Student: How does a nanobody grip a surface where exposed aromatic rings lie among charged side chains? That is the problem posed by this FHA domain-containing protein from Chitinophaga.

Target: MEKIATPIGIRLTNKVTNRYFELKFFNAAHFGREKMGKSIFNDNSISRNHCMIKLIKDDYWVVDVGSTYGTFVEVDGEDIACTSLVQLQNGGTLKLATIPFLVEYIY

Starting nanobody: EVQLVESGGGLVQAGGSLRLSCAASGSTLSLHLVGWYRQAPGKQRVVVASIIPTGVTSYSNSVKGRFTISRDNAKNTVYLQMNSLKPEDTAVYYCWLKRGARGDYWGQGTQVTVSS

A model of the two together, with the target as the first chain:
């Protein structure tokens, strides 16, 4: 078996505008308008502290942290509300409020 | 106290249509994210459709083009129009209200059964 590389961060690309945000972080980080500001271009539907993304082993997991309009992960064409930790797939889709982001692991 | 009451579920043949309604009390729906979850037997709840105060809607890929969420602010009611129904749409459908950090509220659910 090949070793699984440990990611060092996440890139989120807005699927509608193609603007992106990257963050390199160690165990966990909050994501939202406060941190992502310029990359989400004044979209007030995204809360200042919207969700938390946490590294567990070699995968990222997301949970909503009291956002106004919710955090969702797309799995096999269905949307799962991130009311508890939900795994983010490399190449998957994360929705902050109504806004879909392509999720890419940074290595 | 927030109360959400769903109605409009039932048995329908594949290709048919149903309209679900959710009447709310104790909260003004137009001020919040509201939407519909569904849960099929043995599966987790998934979000089907949602609408935010500005009127922007979101749909899961499994229902895009077939389902439409709408809101009647005067009646404090949200609807889910379900067209071109498939057996895989069989589930209990829950009305859902998100009040941010104050938590989420669900109705009791209404059963939708789509026969082949």
């Amino acid at each position: 078996m090949e070793k699984i590389a440990t990611p060092i961060g996440i890139r989120l690309t807005n699927k509608v505008t193609n603007r992106y945000f990257e963050l390199k972080f160690f165990n966990a980080a909050h994501f939202g308008r406060e941190k992502m500001g310029k990359s989400i271009f004044n979209d007030n539907s995204i809360s200042r502290n919207h969700c938390m993304i946490k590294l567990i082993k070699d995968d990222y997991w997301v949970v909503d942290v009291g956002s106004t309009y919710g955090t969702f992960v797309e799995v096999d064409g269905e949307d799962i509300a991130c009311t508890s930790l939900v795994q983010l797939q490399n190449g998957g889709t994360l929705k902050l409020a109504t806004i879909p982001f392509l999720v890419e692991y940074i290595y | 106290e927030v109360q959400l009451v769903e109605s409009g579920g039932g048995l329908v043949q594949a290709g048919g249509s149903l309209r679900l309604s959710c009447a709310a009390s104790g909260s003004t729906l137009s001020l919040h994210l509201v939407g519909w979850y569904r849960q099929a037997p043995g599966k987790q709840r998934v979000v089907v459709a949602s609408i935010i105060p500005t009127g922007v809607t979101s749909y899961s890929n499994s229902v895009k083009g077939r389902f439409t969420i709408s809101r009647d602010n005067a009646k404090n009611t949200v609807y889910l129009q379900m067209n071109s129904l498939k057996p895989e749409d069989t589930a209990v459908y829950y009305c859902w209200l998100k009040r941010g950090a104050r938590g989420d509220y669900w109705g009791q659910g209404t059963q939708v059964t789509v026969s082949s």

Tutor: It has to cover the rings while giving nearby charges polar partners. At the start, its CDR loops meet the target's Y69 and T98, while its framework lies along the target's G77 to I80. Numbering runs sequentially along each chain, and every change is in the binder. All structures and outcomes here are computed, with each effect inferred from a predicted interface rather than measured.

Student: Will the target be bound less tightly after S58->G/K98->A?

Tutor: Yes, far less tightly, by prediction. S58 in CDR2 rests on the target's T98, while K98 in CDR3 pairs with target D64 and lies along T68, Y69 and G70. Trimming both plausibly removes too much, and no reliable complex emerges.

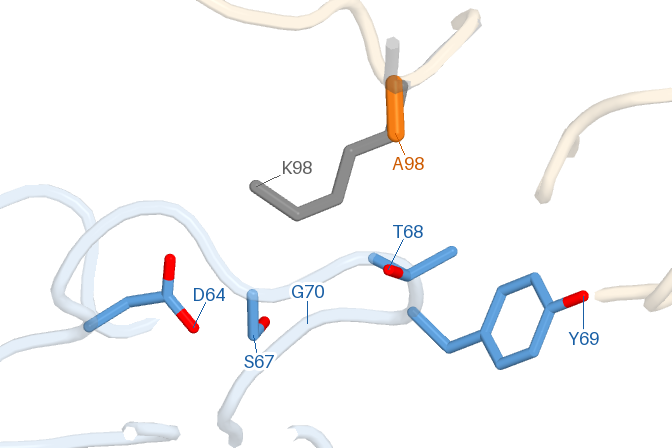
K98->A laid onto the earlier pose near D64 and Y69, with the old side chain gray, the new one orange and target residues blue. The close-ups each come from a single predicted structure, whose polar contacts are dashed; the description keeps to bonds found in a majority of the models.

Student: I only want variants that improve binding. Does K98->Y/G100->H qualify?

Tutor: It doesn't; predicted binding drops sharply. Tyrosine cannot replace lysine's charge, and histidine adds bulk where G100 skims the target's G66 to T68. Either could matter, but the pose is too uncertain to tell.

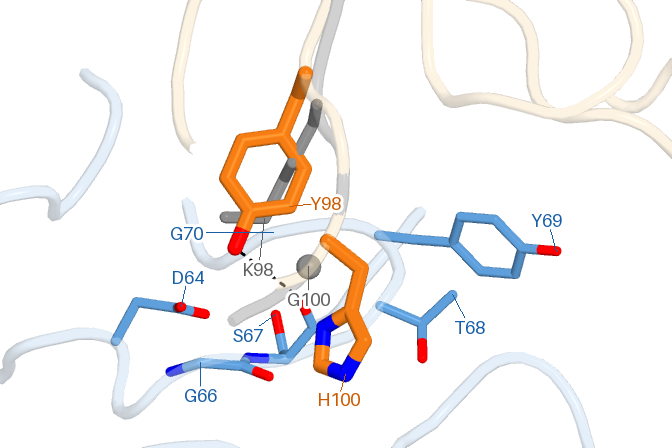
K98->Y/G100->H beside target D64 and G66 to G70.

Student: How does V56->T/G100->D look?

Tutor: Unremarkable, with predicted binding about the same. T56 in CDR2 leans on target T98 as the similarly shaped valine does, and D100 finds no lasting partner. Binder S58 gains a hydrogen bond to target K95, while binder K98 loses its salt bridge. The start remains the working design.

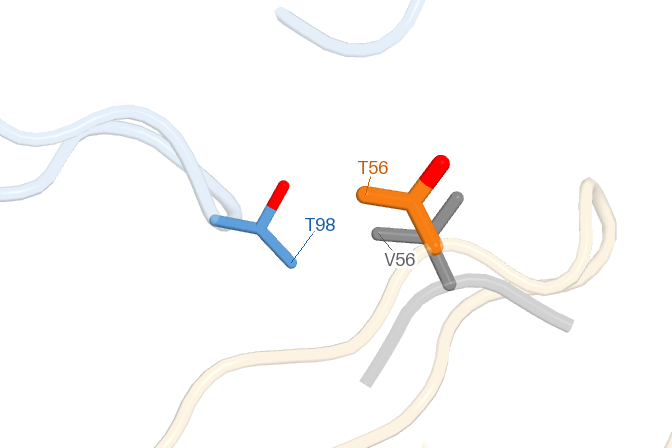
V56->T beside target T98.

Student: Is L33->F/G100->V favourable?

Tutor: No, it is predicted to be very unfavourable. L33 in CDR1 sits against the target's Y69. A rigid ring there, or a branched residue replacing the flexible glycine, may fit badly, though no dependable pose shows which.

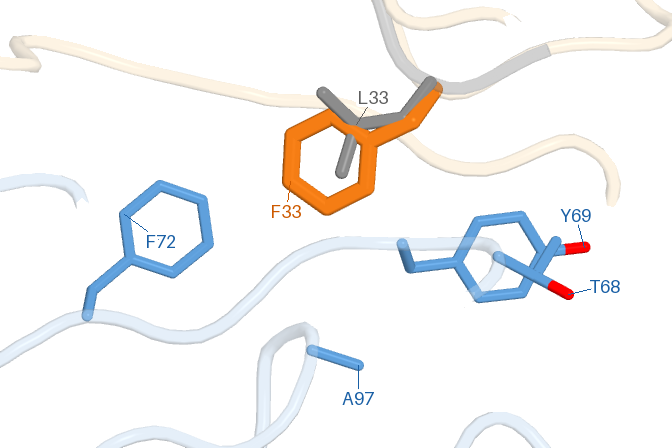
L33->F near target Y69 and F72.

Student: Can S58->T/K98->H be regarded as beneficial?

Tutor: No, the model finds it strongly detrimental. H98 hydrogen-bonds to the backbone of target S67, but gives up the D64 salt bridge and the packing on T68 and Y69. Binder residues 52, 56 and 58 all loosen from target T98, suggesting a shifted fit that new contacts with target A81 and T83 cannot repay.

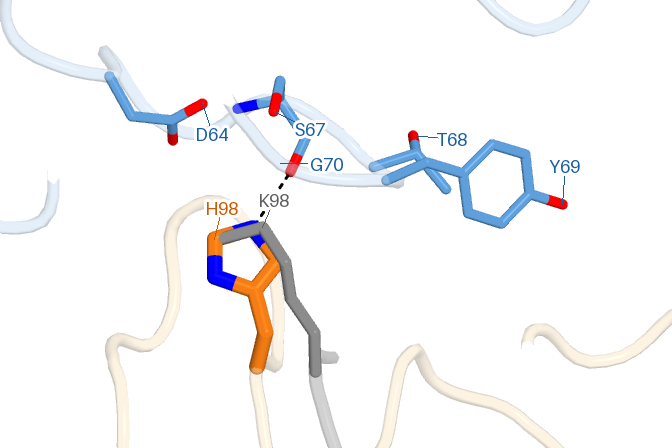
K98->H near target D64, S67 and G70.

Student: Does S58->R/D104->E strengthen or weaken the complex?

Tutor: It weakens the predicted complex greatly, leaving no trustworthy arrangement. D104 in CDR3 only brushes target T83, so I suspect the long arginine replacing a small serine against target T98, though neither change appears alone.

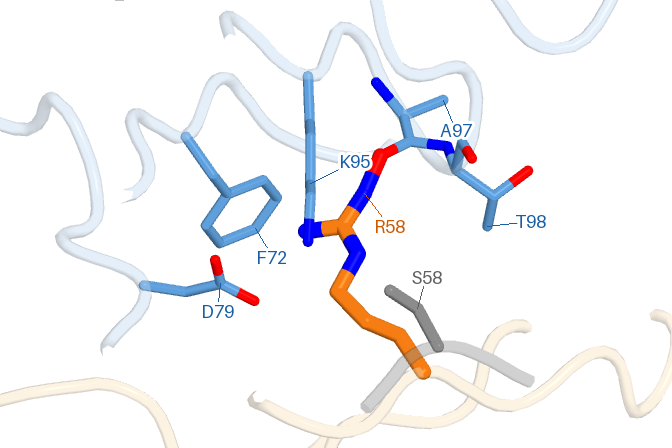
S58->R among target F72, D79, K95 and T98.

Student: Is the target held less tightly after W96->R/D104->E?

Tutor: Yes, much less tightly in the prediction, and the placement becomes uncertain. W96 in CDR3 covers the target's F72, a hydrophobic ring that a charged arginine probably suits poorly. D104->E could also contribute.

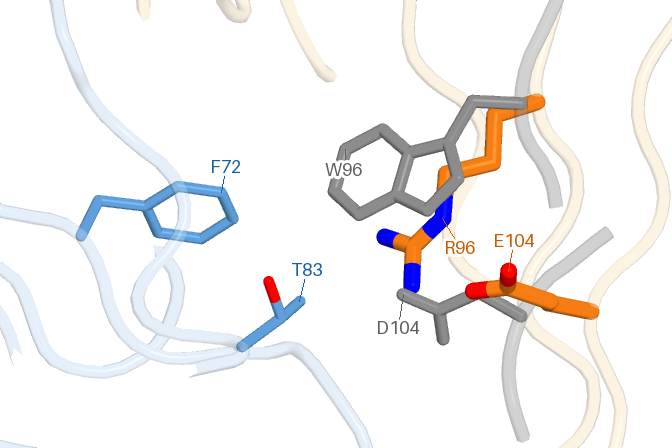
W96->R/D104->E with target F72 and T83.

Student: Does V56->R/R102->E qualify as an improvement?

Tutor: It qualifies; predicted binding goes up. R56 keeps the contact with target T98 and reaches target D43 for a salt bridge that valine cannot make. That is the likeliest reason, since position 102 in CDR3 has no regular partner before or after. Binder S58 also bonds to target K95, while binder K98 lets go of D64. This becomes the working design.

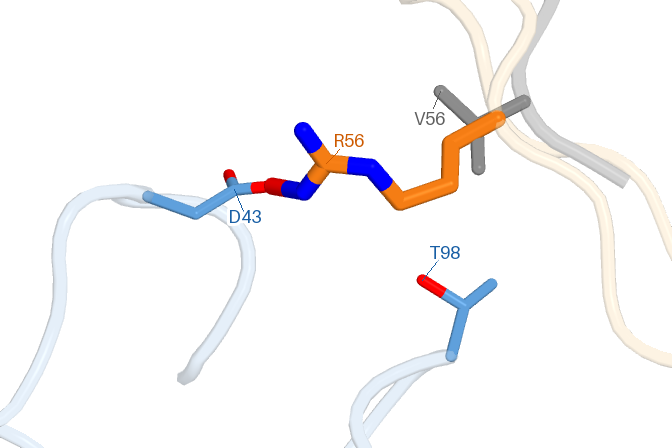
V56->R with target D43 and T98.

Student: What is the outlook for R56->H/Y59->W?

Tutor: Poor; modelled binding deteriorates. Histidine, shorter and mostly uncharged, loses the bridge to target D43 and only grazes T98. Position 59 in CDR2 keeps its backbone hydrogen bond to target K95, so the visible damage is at 56.

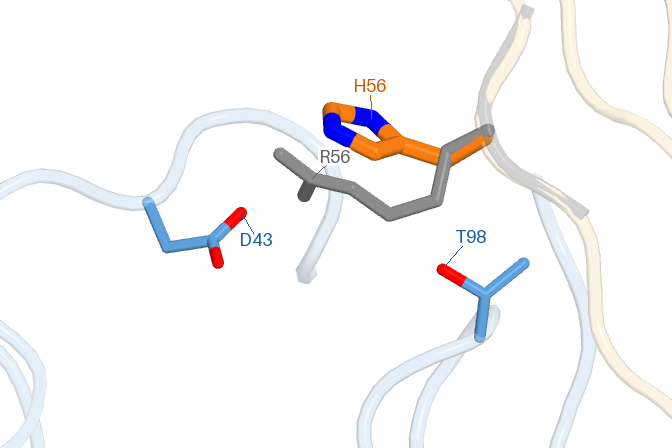
R56->H with target D43 and T98.

Student: Would you call L33->M/R99->I favourable?

Tutor: Yes, favourable by prediction. M33 keeps the contact with target Y69 and extends to F72, although binder I52 slips off target T98. A flexible, unbranched chain may settle between the rings better than leucine. Position 99 in CDR3 stays clear of the target, but an indirect effect is possible. Both changes join the working design.

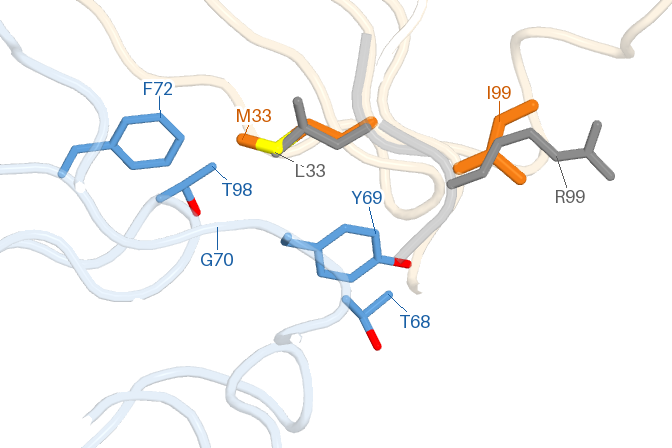
L33->M/R99->I with target Y69, F72 and T98.

Student: Is S50->I/Y59->W beneficial?

Tutor: No, it is computed to be highly detrimental. S50 in CDR2 hardly reaches target T98, whereas I50 presses on both T98 and F72. But binder M33 and W96 lose F72, so the isoleucine may be displacing better partners. W59 retains its backbone bond, though its bulk could also cost something.

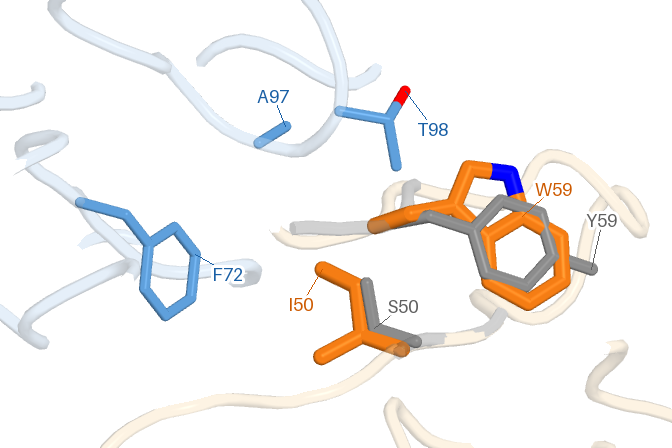
S50->I/Y59->W with target F72, A97 and T98.

Student: Is the complex stronger or weaker with W96->V/G100->T?

Tutor: Weaker, the model says. V96 no longer reaches target F72, T100 merely skirts the target's G66 to T68, and binder K98 loses target G70. As with arginine at 96, losing the broad tryptophan ring is a plausible cause.

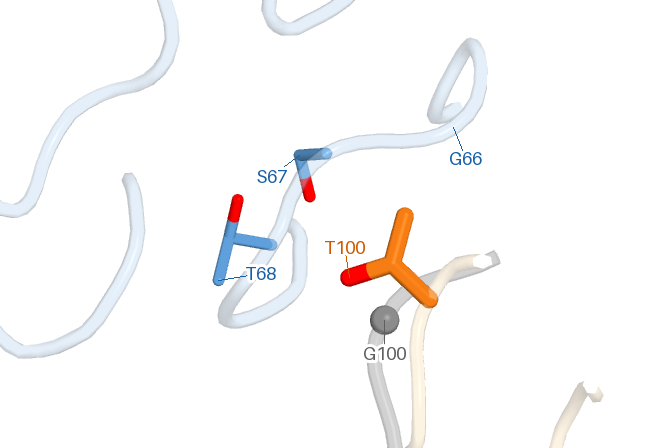
G100->T beside target G66, S67 and T68.

Student: Will binding be looser after I52->T/Y59->F?

Tutor: Yes, it is expected to be far looser. I52 in CDR2 covers target Y69, which the smaller, polar threonine abandons. Binder M33 also loses target F72, and binder R56 loses T98. F59 keeps its backbone bond, pointing suspicion at position 52.

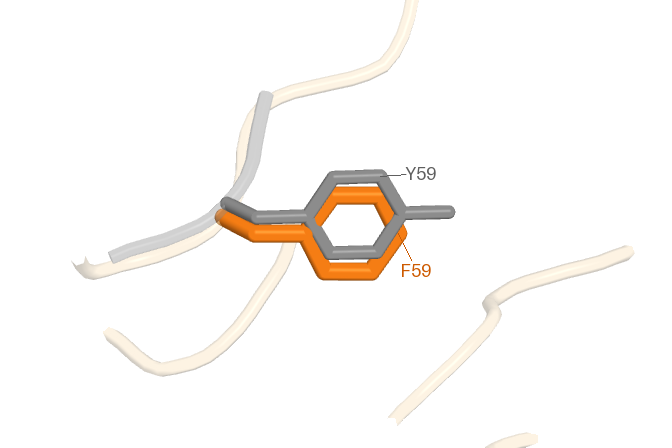
Y59->F, with no target residue near enough to be drawn.

Student: Does Y59->F/K98->R make the cut?

Tutor: It doesn't; predicted binding is essentially flat. R98 bridges to target D64 and hydrogen-bonds to the backbone of S67 and T68, yet the extra bonds bring no net gain, perhaps because they replace bonds to water. F59 again keeps its backbone bond, and its apparent tolerance here further implicates I52->T in the previous variant.

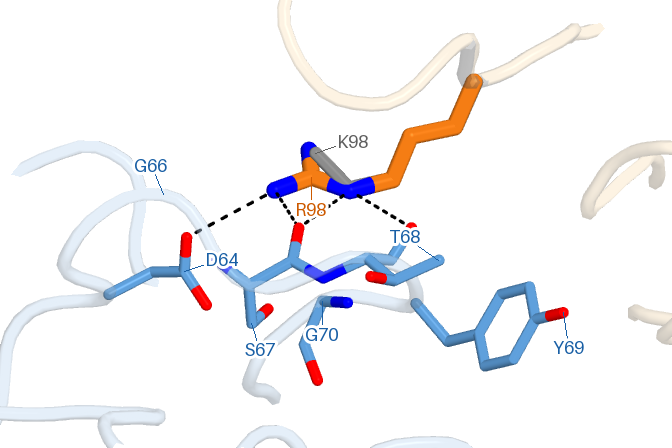
K98->R with target D64, S67, T68 and Y69.

Student: How does L31->D/T54->D look for binding?

Tutor: Promising: predicted binding improves. Neither position, in CDR1 and CDR2 respectively, makes lasting contact before or after. Binder I52 regains target T98 as binder R56 leaves it, but the contacts don't really explain the gain. Both aspartates enter the working design.

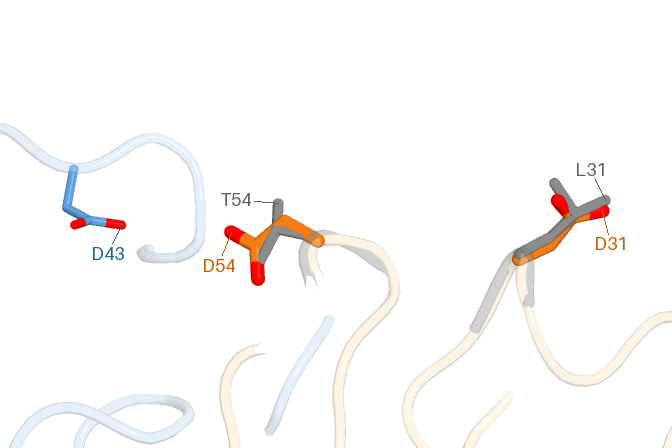
L31->D/T54->D with target D43.

Student: Is I52->W/R56->K a favourable pair?

Tutor: No, the prediction is strongly unfavourable, with no credible docking. Tryptophan may be too large where isoleucine fits against target Y69 and T98. Lysine keeps the positive charge but may reach target D43 less well than arginine.

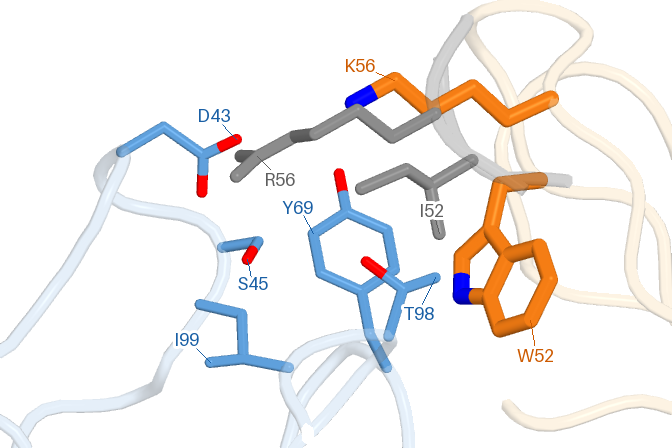
I52->W/R56->K near target D43, Y69 and T98.

Student: Can S58->R/Y59->I be counted as beneficial?

Tutor: No, it is very detrimental in the model. R58 forms a salt bridge with target D79 and touches F72, K95 and T98. However, the hydrogen bonds from both positions to target K95 vanish, and binder V47 stops packing against D79. The new bridge may come at the expense of the existing fit.

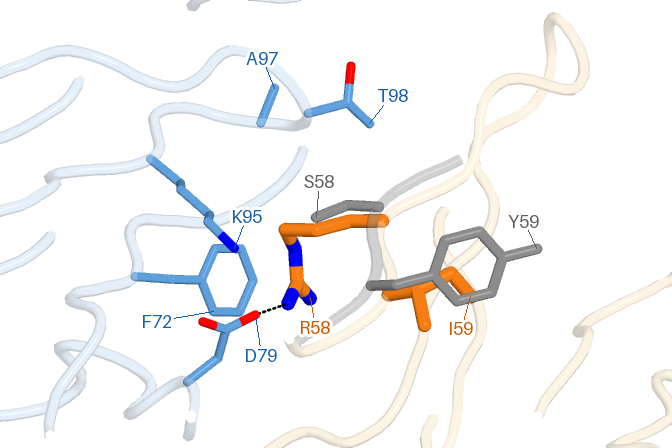
S58->R/Y59->I with target F72, D79, K95 and T98.

Student: Does S50->R/S58->F strengthen the complex or weaken it?

Tutor: It weakens it, by prediction. R50 lies on target F72 and bonds to the backbone of A97, while F58 keeps T98 but cannot hydrogen-bond to K95. Binder M33, V46 and V47 lose packing on target F72, I80 and D79 respectively. Binder K98 gains polar contacts, but larger residues again seem to crowd their neighbours.

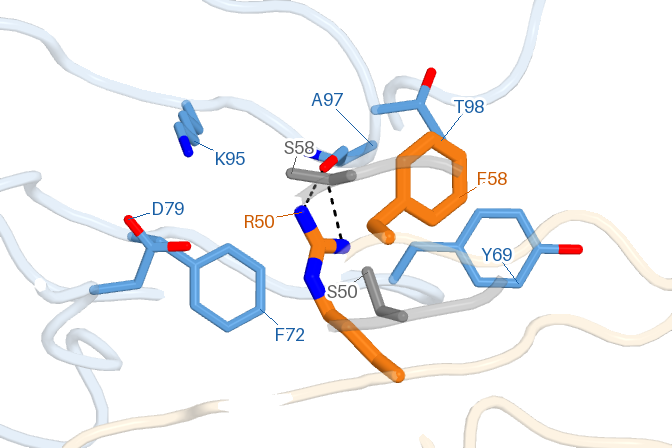
S50->R/S58->F with target F72, K95, A97 and T98.

Student: Which design is best overall?

Tutor: The working design carrying L31->D/L33->M/T54->D/V56->R/R99->I/R102->E. It has a confidently modelled interface and is predicted to bind far better than the start.

Final nanobody: EVQLVESGGGLVQAGGSLRLSCAASGSTLSDHMVGWYRQAPGKQRVVVASIIPDGRTSYSNSVKGRFTISRDNAKNTVYLQMNSLKPEDTAVYYCWLKIGAEGDYWGQGTQVTVSS

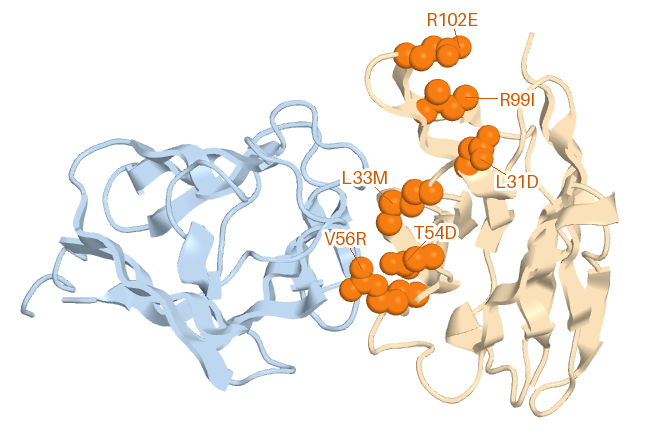
The final complex, with the target pale blue, the binder pale orange and the changed side chains as orange spheres.

Student: What does this target want from a binder?

Tutor: The predictions favor well-fitted hydrophobic cover for its Y69 and F72, supplied by binder M33, I52, P53 and W96, with V47 from the framework. They favor arginine at 56 to reach target D43, and a long, positive lysine or arginine at 98 beside target Y69. Small serines suit 50 and 58, the latter bonding to target K95. Position 59 also bonds to K95, through its backbone, and appears to accept tyrosine or phenylalanine.

The framework, unchanged throughout, carries the rest: binder R38 pairs with target E78, Q44 and V46 meet I80, and V47, N61 and S62 hydrogen-bond along E74, G77, E78 and D79. Aspartates at 31 and 54 are favored together, for unclear reasons.

The predictions argue against bulk at 50 and 58, a much larger or more polar residue at 52, and giving up W96 or the charge at 98. Because the changes come in pairs, each preference is an inference, but added contacts repeatedly fail to help when they displace existing ones.